# Designing a minibinder for a DUF4871 protein

How can a small helical protein cover exposed nonpolar side chains while also satisfying the charged and polar groups beside them? That is the problem at this site on a DUF4871 domain-containing protein from Bacillales, where strands and loops mix hydrophobic residues with acids, bases and histidines. All structures and outcomes here are computed, not measured in an assay.

Target sequence: MKFWLPLFGVLLLLAACADDKKEAWQESEFFESGSFRMLGIKDKVGFIYDREILPFTANQPNKYMWHFWGDEDVLKGDIKVTAAFEEEPEQKIEILYDKIGFLSAHNGADYHIPSIMELPQVGMWKLEVYLDDKIFDTIYVEVM

Starting binder: NLMSIKEFLEKNREEIYKFYYTDDLDAEGIIPKMREYRDTLSEEERKEFREELREFLEELKKE

The two are predicted to dock like this:
């Protein structure tokens, strides 16, 4: 029953080659926490953002309050966020770095920090969130 | 609604400035306040609100 691996591997490669079109990045979901609309992953990580109040605009620095959910085994070490533009995914910029301090409840989350974020291109951006030097999750934001 | 967009922004000028342009963590309360005001507006007025807020912030930045 273990001889399926070679055929399964070949089928996966053929499927990947047959599906030659790269998937477009899709903006992450909005969710509610406390009195705030956030962009990200509900109950894990997100930042205060409401496009219907103020869009995330290229070359405009704004404050975005990041929120994190987890206990002290999850929320530890450094926070780092890198951003990559969909059309140039290998060109990454660091947009947030901080050290996790004492946890305390805020807006329904376990930890929060301010961030001044500015992105230089209109279009889709991938924000990779690292906790303790390990990928925690990924947030996609459309910049206007 | 009873308050124009310009009146709303001017009434809340200091808190808007604190949230967007300072490290004042206590100023985040302006966000749900703006959301509540926006929710009283028509779709056309909501578009105007976004544009006027952007212009307002650009003027605040100069001061």
């Amino acid at each position: 029953m273990k001889f399926w691996l070679p055929l399964f591997g070949v089928l996966l490669l053929l499927a990947a080659c047959a599906d030659d079109k790269k998937e477009a990045w899709q903006e992450s979901e909005f969710f509610e926490s406390g009195s705030f609309r956030m962009l990200g992953i509900k109950d894990k990580v997100g930042f205060i953002y409401d496009r219907e109040i103020l869009p995330f605009t290229a070359n405009q620095p704004n404050k975005y309050m990041w929120h994190f959910w987890g206990d002290e085994d999850v929320l530890k070490g450094d926070i780092k966020v890198t951003a990559a533009f969909e059309e140039e995914p290998e060109q990454k910029i660091e947009i947030l770095y901080d050290k996790i301090g004492f946890l305390s409840a805020h807006n329904g989350a376990d930890y929060h920090i301010p961030s001044i974020m500015e992105l230089p291109q209109v279009g889709m951006w991938k924000l990779e969130v690292y906790l303790d030097d390990k990928i925690f999750d990924t947030i996609y934001v459309e910049v206007m | 609604n009873l308050m124009s967009i310009k009146e709303f922004l001017e009434k809340n000028r200091e808190e808007i400035y604190k949230f967007y342009y300072t490290d004042d963590l206590d100023a985040e309360g302006i966000i749900p306040k703006m959301r509540e005001y926006r929710d009283t507006l028509s779709e056309e007025e909501r578009k105007e609100f976004r544009e006027e807020l952007r212009e307002f912030l650009e003027e605040l930045k100069k001061e």

Each step edits the template, meaning the best design so far.

## 1. F19I

Binder Phe19, in helix 1, rests against target Lys63 and Met65 and makes a backbone hydrogen bond to Lys63. What happens with isoleucine there?

Predicted affinity decreases. Ile19 keeps only the packing on Lys63, which now takes a backbone hydrogen bond from binder Lys18. The shorter, branched side chain probably cannot cover what the ring does.

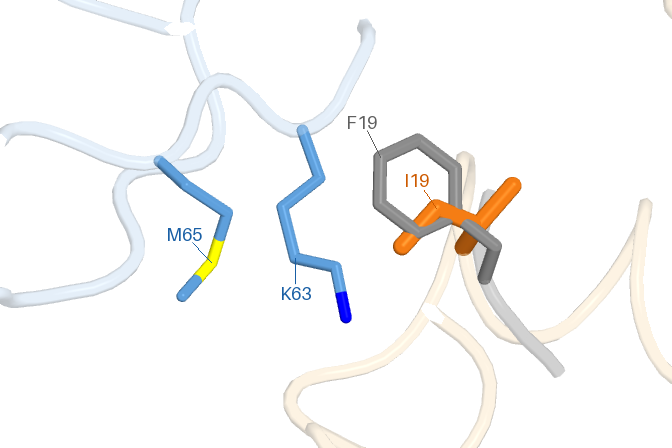
F19I beside target Lys63 and Met65, with the old side chain gray, the new one orange and target residues blue. Dashes in these pictures mark polar contacts in a single prediction; the text goes by what most predictions agree on, which may be fewer bonds.

## 2. E28R and R35Y

In helix 2, binder Glu28 touches target Phe36 and hydrogen-bonds to His106 and Asn107, while binder Arg35 pairs with target Glu32, near the like-charged Arg37. How do E28R and R35Y fare together?

Predicted affinity decreases sharply, and the binder cannot be placed reliably. Losing the salt bridge may matter, but the edits' effects cannot be separated.

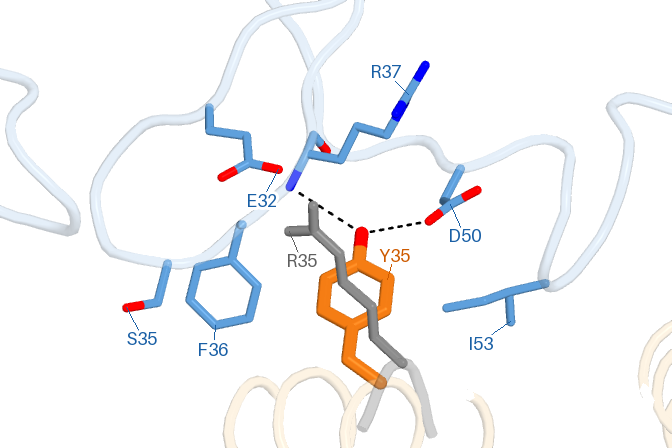
R35Y among target Glu32, Arg37, Asp50 and Ile53.

## 3. T22R and L25G

Binder Thr22, in a loop, makes a backbone hydrogen bond to target Lys63, and binder Leu25, in helix 2, lies against target Met65 and Pro114. What follows from T22R with L25G?

A large decrease in predicted affinity follows, with no dependable binding geometry. Glycine removes a nonpolar side chain and may loosen the helix, though the arginine could also contribute.

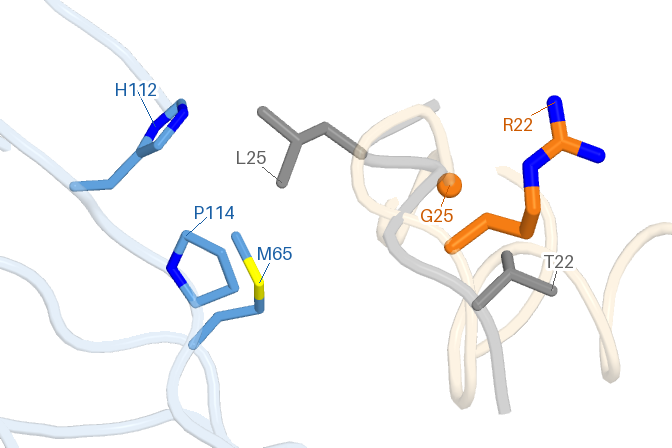
L25G and T22R with target Met65, His112 and Pro114.

## 4. I31M and L53A

Binder Ile31, in helix 2, touches target Phe36, and binder Leu53, in helix 3, meets target Ile53 and Leu54. What if I31M lengthens one while L53A shortens the other?

Predicted affinity decreases greatly, and the binder's position becomes uncertain. Either edit might spoil the hydrophobic fit.

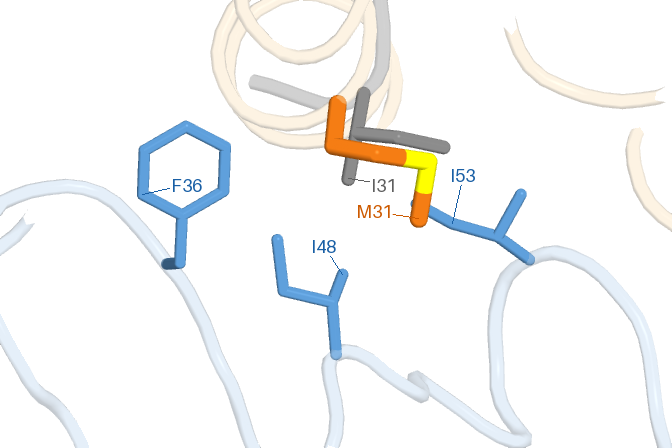
I31M near target Phe36, Ile48 and Ile53.

## 5. K18Q, Y20E and R54L

Binder Tyr20, in helix 1, leans on target Leu54. Binder Lys18 only grazes target Lys63, as binder Arg54 does target Leu54 and Gln60. What do K18Q, Y20E and R54L do?

They decrease predicted affinity and leave no trustworthy placement. Swapping a ring for a charge beside a leucine is a plausible cause, though not an isolated one.

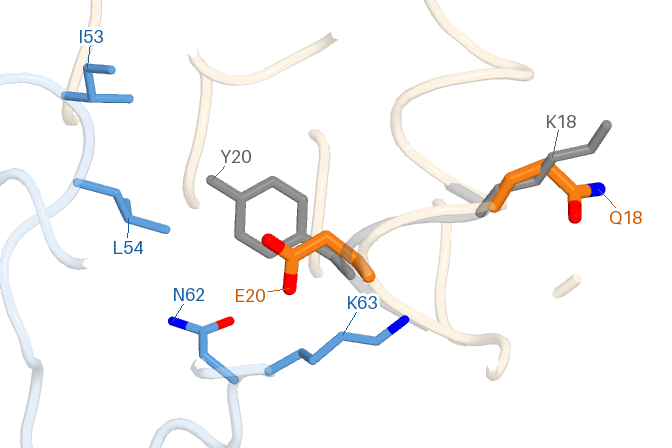
Y20E and K18Q with target Ile53, Leu54, Asn62 and Lys63.

## 6. R38Y

Binder Arg38, in helix 2, forms a salt bridge with target Asp50 and touches Glu52. How does tyrosine compare?

Predicted affinity increases, and R38Y enters the template. Tyr38 hydrogen-bonds to target Glu52 and lies against it and Ile53. Binder Arg35 trades target Glu32 for Glu52, so the gain may reflect both the ring and its rearranged neighbours.

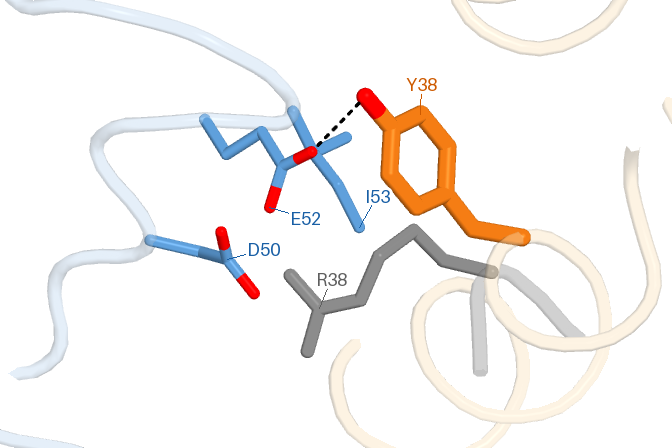
R38Y beside target Asp50, Glu52 and Ile53.

## 7. L25R and R35K

Binder Leu25 now contacts target Met65, His112 and Pro114, while binder Arg35 bridges target Asp50 and Glu52 and touches Ile53. What comes of L25R with R35K?

Predicted affinity decreases. Arg25 pairs with target Asp98 and bonds to the His112 backbone, but leaves Met65. Lys35 keeps only target Ile53. The new polar contacts apparently do not repay the lost packing and salt bridges.

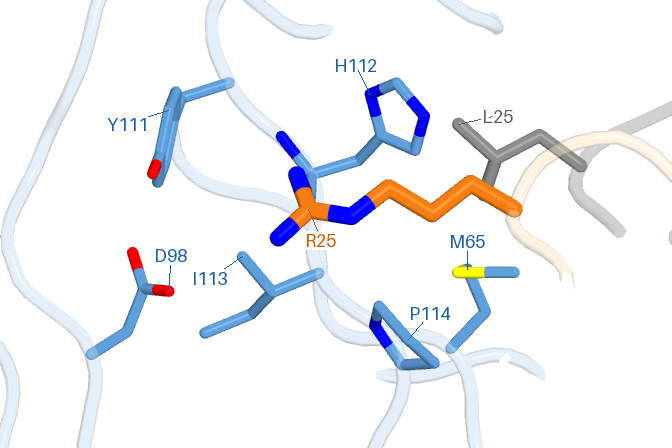
L25R with target Met65, Asp98, His112 and Pro114.

## 8. T22S

Binder Thr22 hydrogen-bonds to target Lys63 through its backbone. Does changing it to serine matter?

Predicted affinity is essentially unchanged, and the template keeps threonine. Ser22 makes the same bond, suggesting that threonine's methyl group adds little.

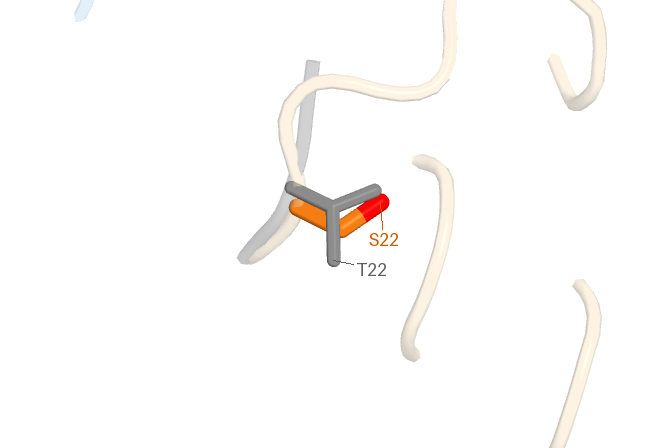
T22S, with no target residue close enough to draw.

## 9. E28N

Binder Glu28 sits against target Phe36 and hydrogen-bonds to Asn107. What does the shorter, neutral asparagine do?

It decreases predicted affinity. Asn28 still touches target Phe36 but loses the hydrogen bond, perhaps for lack of reach.

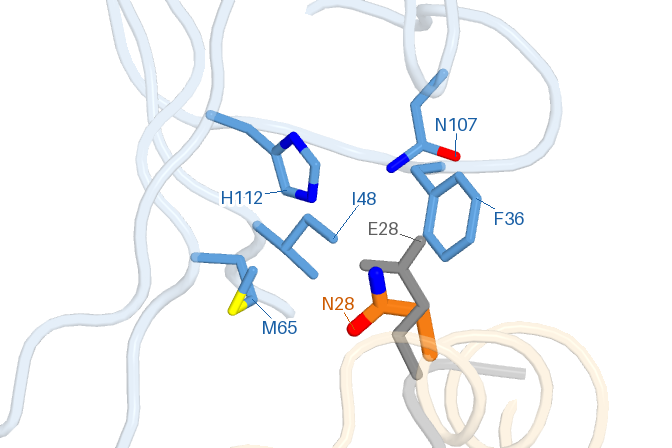
E28N near target Phe36, Ile48, Met65 and Asn107.

## 10. L57R

Binder Leu57, in helix 3, contacts target Leu54. What happens when it becomes arginine?

Predicted affinity increases, and the edit is carried forward. Arg57 hydrogen-bonds to target Asn62, and binder Tyr20 gains a bond to the backbone of target Ile53. These bonds may help offset packing lost elsewhere, including on target Met65.

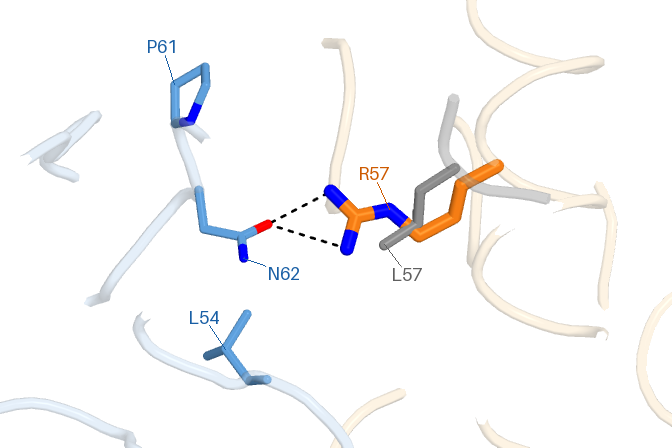
L57R with target Leu54, Pro61 and Asn62.

## 11. Y20F and Y21F

Binder Tyr20 touches target Leu54 and bonds to the Ile53 backbone, while binder Tyr21 has no lasting target contact. What if Y20F and Y21F remove both hydroxyls?

The pair increases predicted affinity and joins the template. Phe20 loses the hydrogen bond but stays on target Leu54, Phe21 remains unengaged, and binder Arg57 adds a bond to the backbone of target Pro61. The ring at 20 seems to matter more than its hydroxyl, but the contacts do not clearly explain the gain.

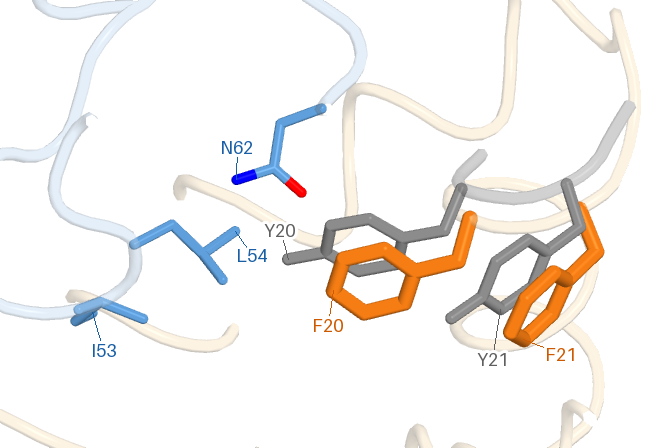
Y20F and Y21F with target Ile53, Leu54 and Asn62.

## 12. K11E, E28R and Y38R

Binder Lys11, in helix 1, makes no persistent target contact. Binder Glu28 now touches target Phe36, Ile48 and Met65 and bonds to His106 and Asn107, while binder Tyr38 rests on target Glu52 and Ile53. How do K11E, E28R and Y38R fare?

Predicted affinity increases, and all three are kept. Arg28 retains the nonpolar contacts, reaches target His67 and His112, and hydrogen-bonds to the latter. Arg38 bridges target Asp50 and Glu52. Arginine's long stem and polar tip plausibly suit position 28, though no single edit can be credited. The same edit appears in step 2, so its partners or the template probably matter.

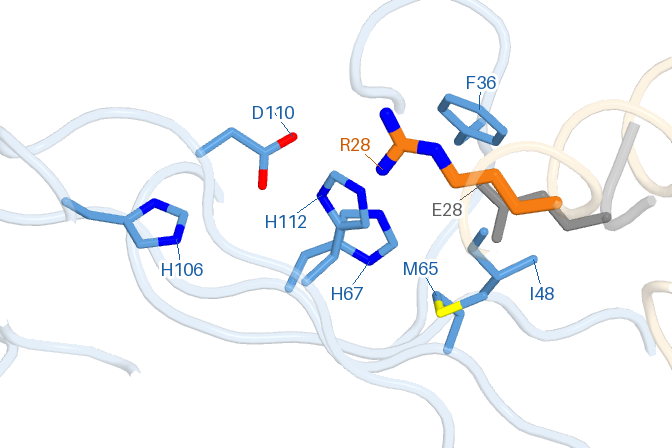
E28R among target Phe36, Ile48, Met65, His67 and His112.

## 13. R57P

Binder Arg57 hydrogen-bonds to target Asn62. What is the effect of proline?

Predicted affinity decreases. Pro57 holds no consistent contact with the target, and it may also distort helix 3.

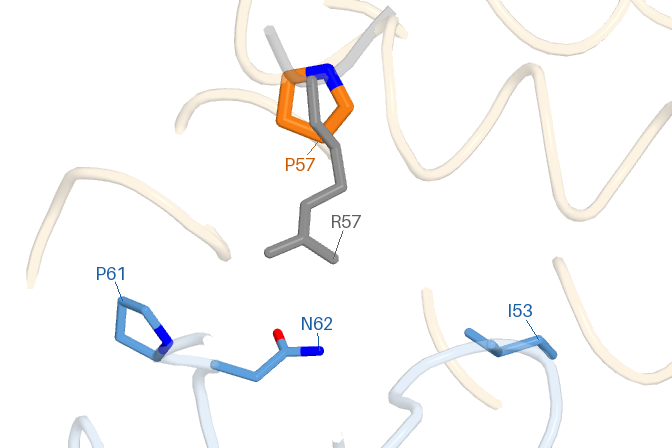
R57P with target Ile53, Pro61 and Asn62.

## 14. F20I

Binder Phe20 lies against target Leu54 and Lys63. How does isoleucine, also hydrophobic, compare?

The decrease in predicted affinity is large. Ile20 merely brushes target Lys63, and binder Arg35 loses its bridge to target Asp50. The position appears to need a ring's size and shape.

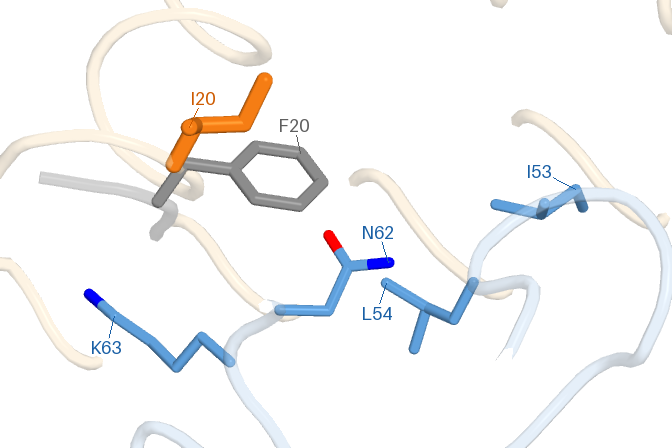
F20I near target Ile53, Leu54, Asn62 and Lys63.

## 15. R28H and R57I

Binder Arg28 spans target Phe36, Ile48, Met65, His67 and His112, and binder Arg57 bonds to target Asn62. What do R28H and R57I bring?

Predicted affinity decreases steeply. His28 keeps the nonpolar contacts but exchanges target His67 and His112 for His106 and Asn107, while Ile57 finds no stable partner. Both losses may contribute.

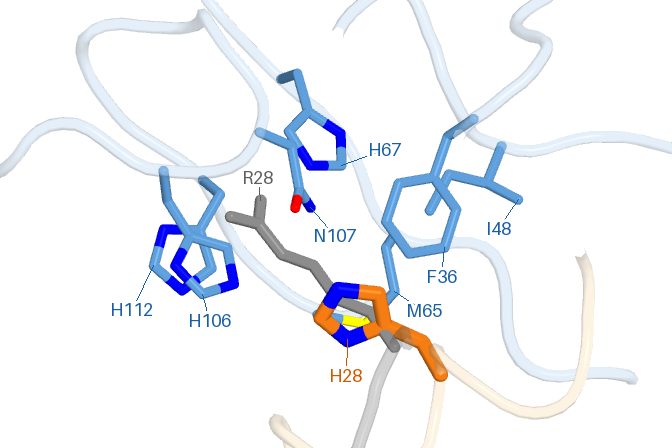
R28H with target Phe36, His67, His106, Asn107 and His112.

## 16. R28Y

Binder Arg28 covers that same patch and hydrogen-bonds to target His112. What happens with R28Y alone?

Predicted affinity decreases greatly. Tyr28 keeps most of the packing, but loses target His67 and bonds to Asn107 instead of His112. Binder Phe20, Leu25 and Arg35 also lose contacts, suggesting that the rigid ring shifts the wider interface.

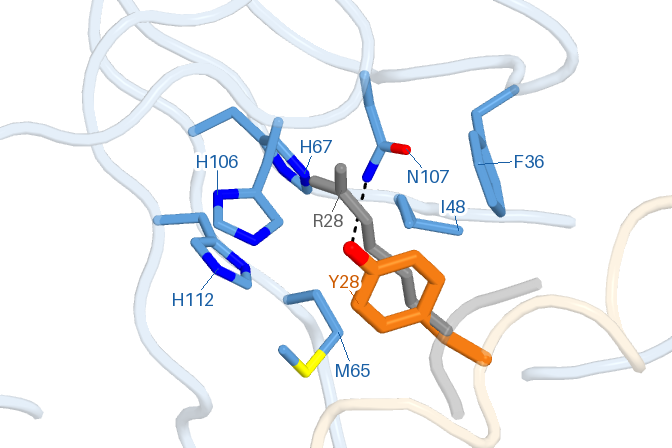
R28Y with target Phe36, Met65, His67, Asn107 and His112.

## What does this target want from a binder?

The best design is the template from step 12, with far higher predicted affinity than the start. It carries K11E, Y20F, Y21F, E28R and L57R, with position 38 back to arginine.

Final binder: NLMSIKEFLEENREEIYKFFFTDDLDARGIIPKMREYRDTLSEEERKEFREELREFREELKKE

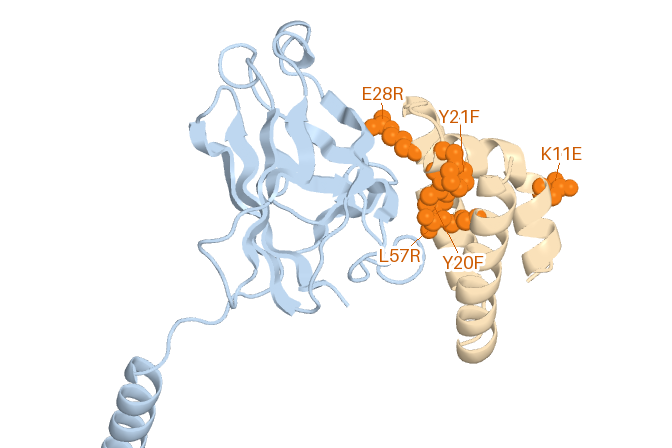
The whole final complex, with the target pale blue, the binder pale orange and side chains that differ from the start as orange spheres.

The predictions favor aromatic rings at binder positions 19 and 20, against target Leu54 and Lys63. Binder Leu25, Ile31 and Leu53 extend this nonpolar surface, although they are only tested alongside other edits. Binder position 22 works through its backbone and accepts threonine or serine.

Around that surface, the predictions favor long side chains with polar tips. Binder Arg28 crosses target Phe36, Ile48 and Met65 to reach His112, and binder Arg57 reaches target Asn62. Binder Arg35 and Arg38 meet the target acids Glu32, Asp50 and Glu52, though tyrosine at 38 does better in the only isolated comparison.

The predictions argue against isoleucine at binder positions 19 or 20, asparagine or tyrosine at 28, and proline at 57. Less certainly, they also discourage shrinking the nonpolar side chains, putting a charge at 20 or 25, or replacing Arg35.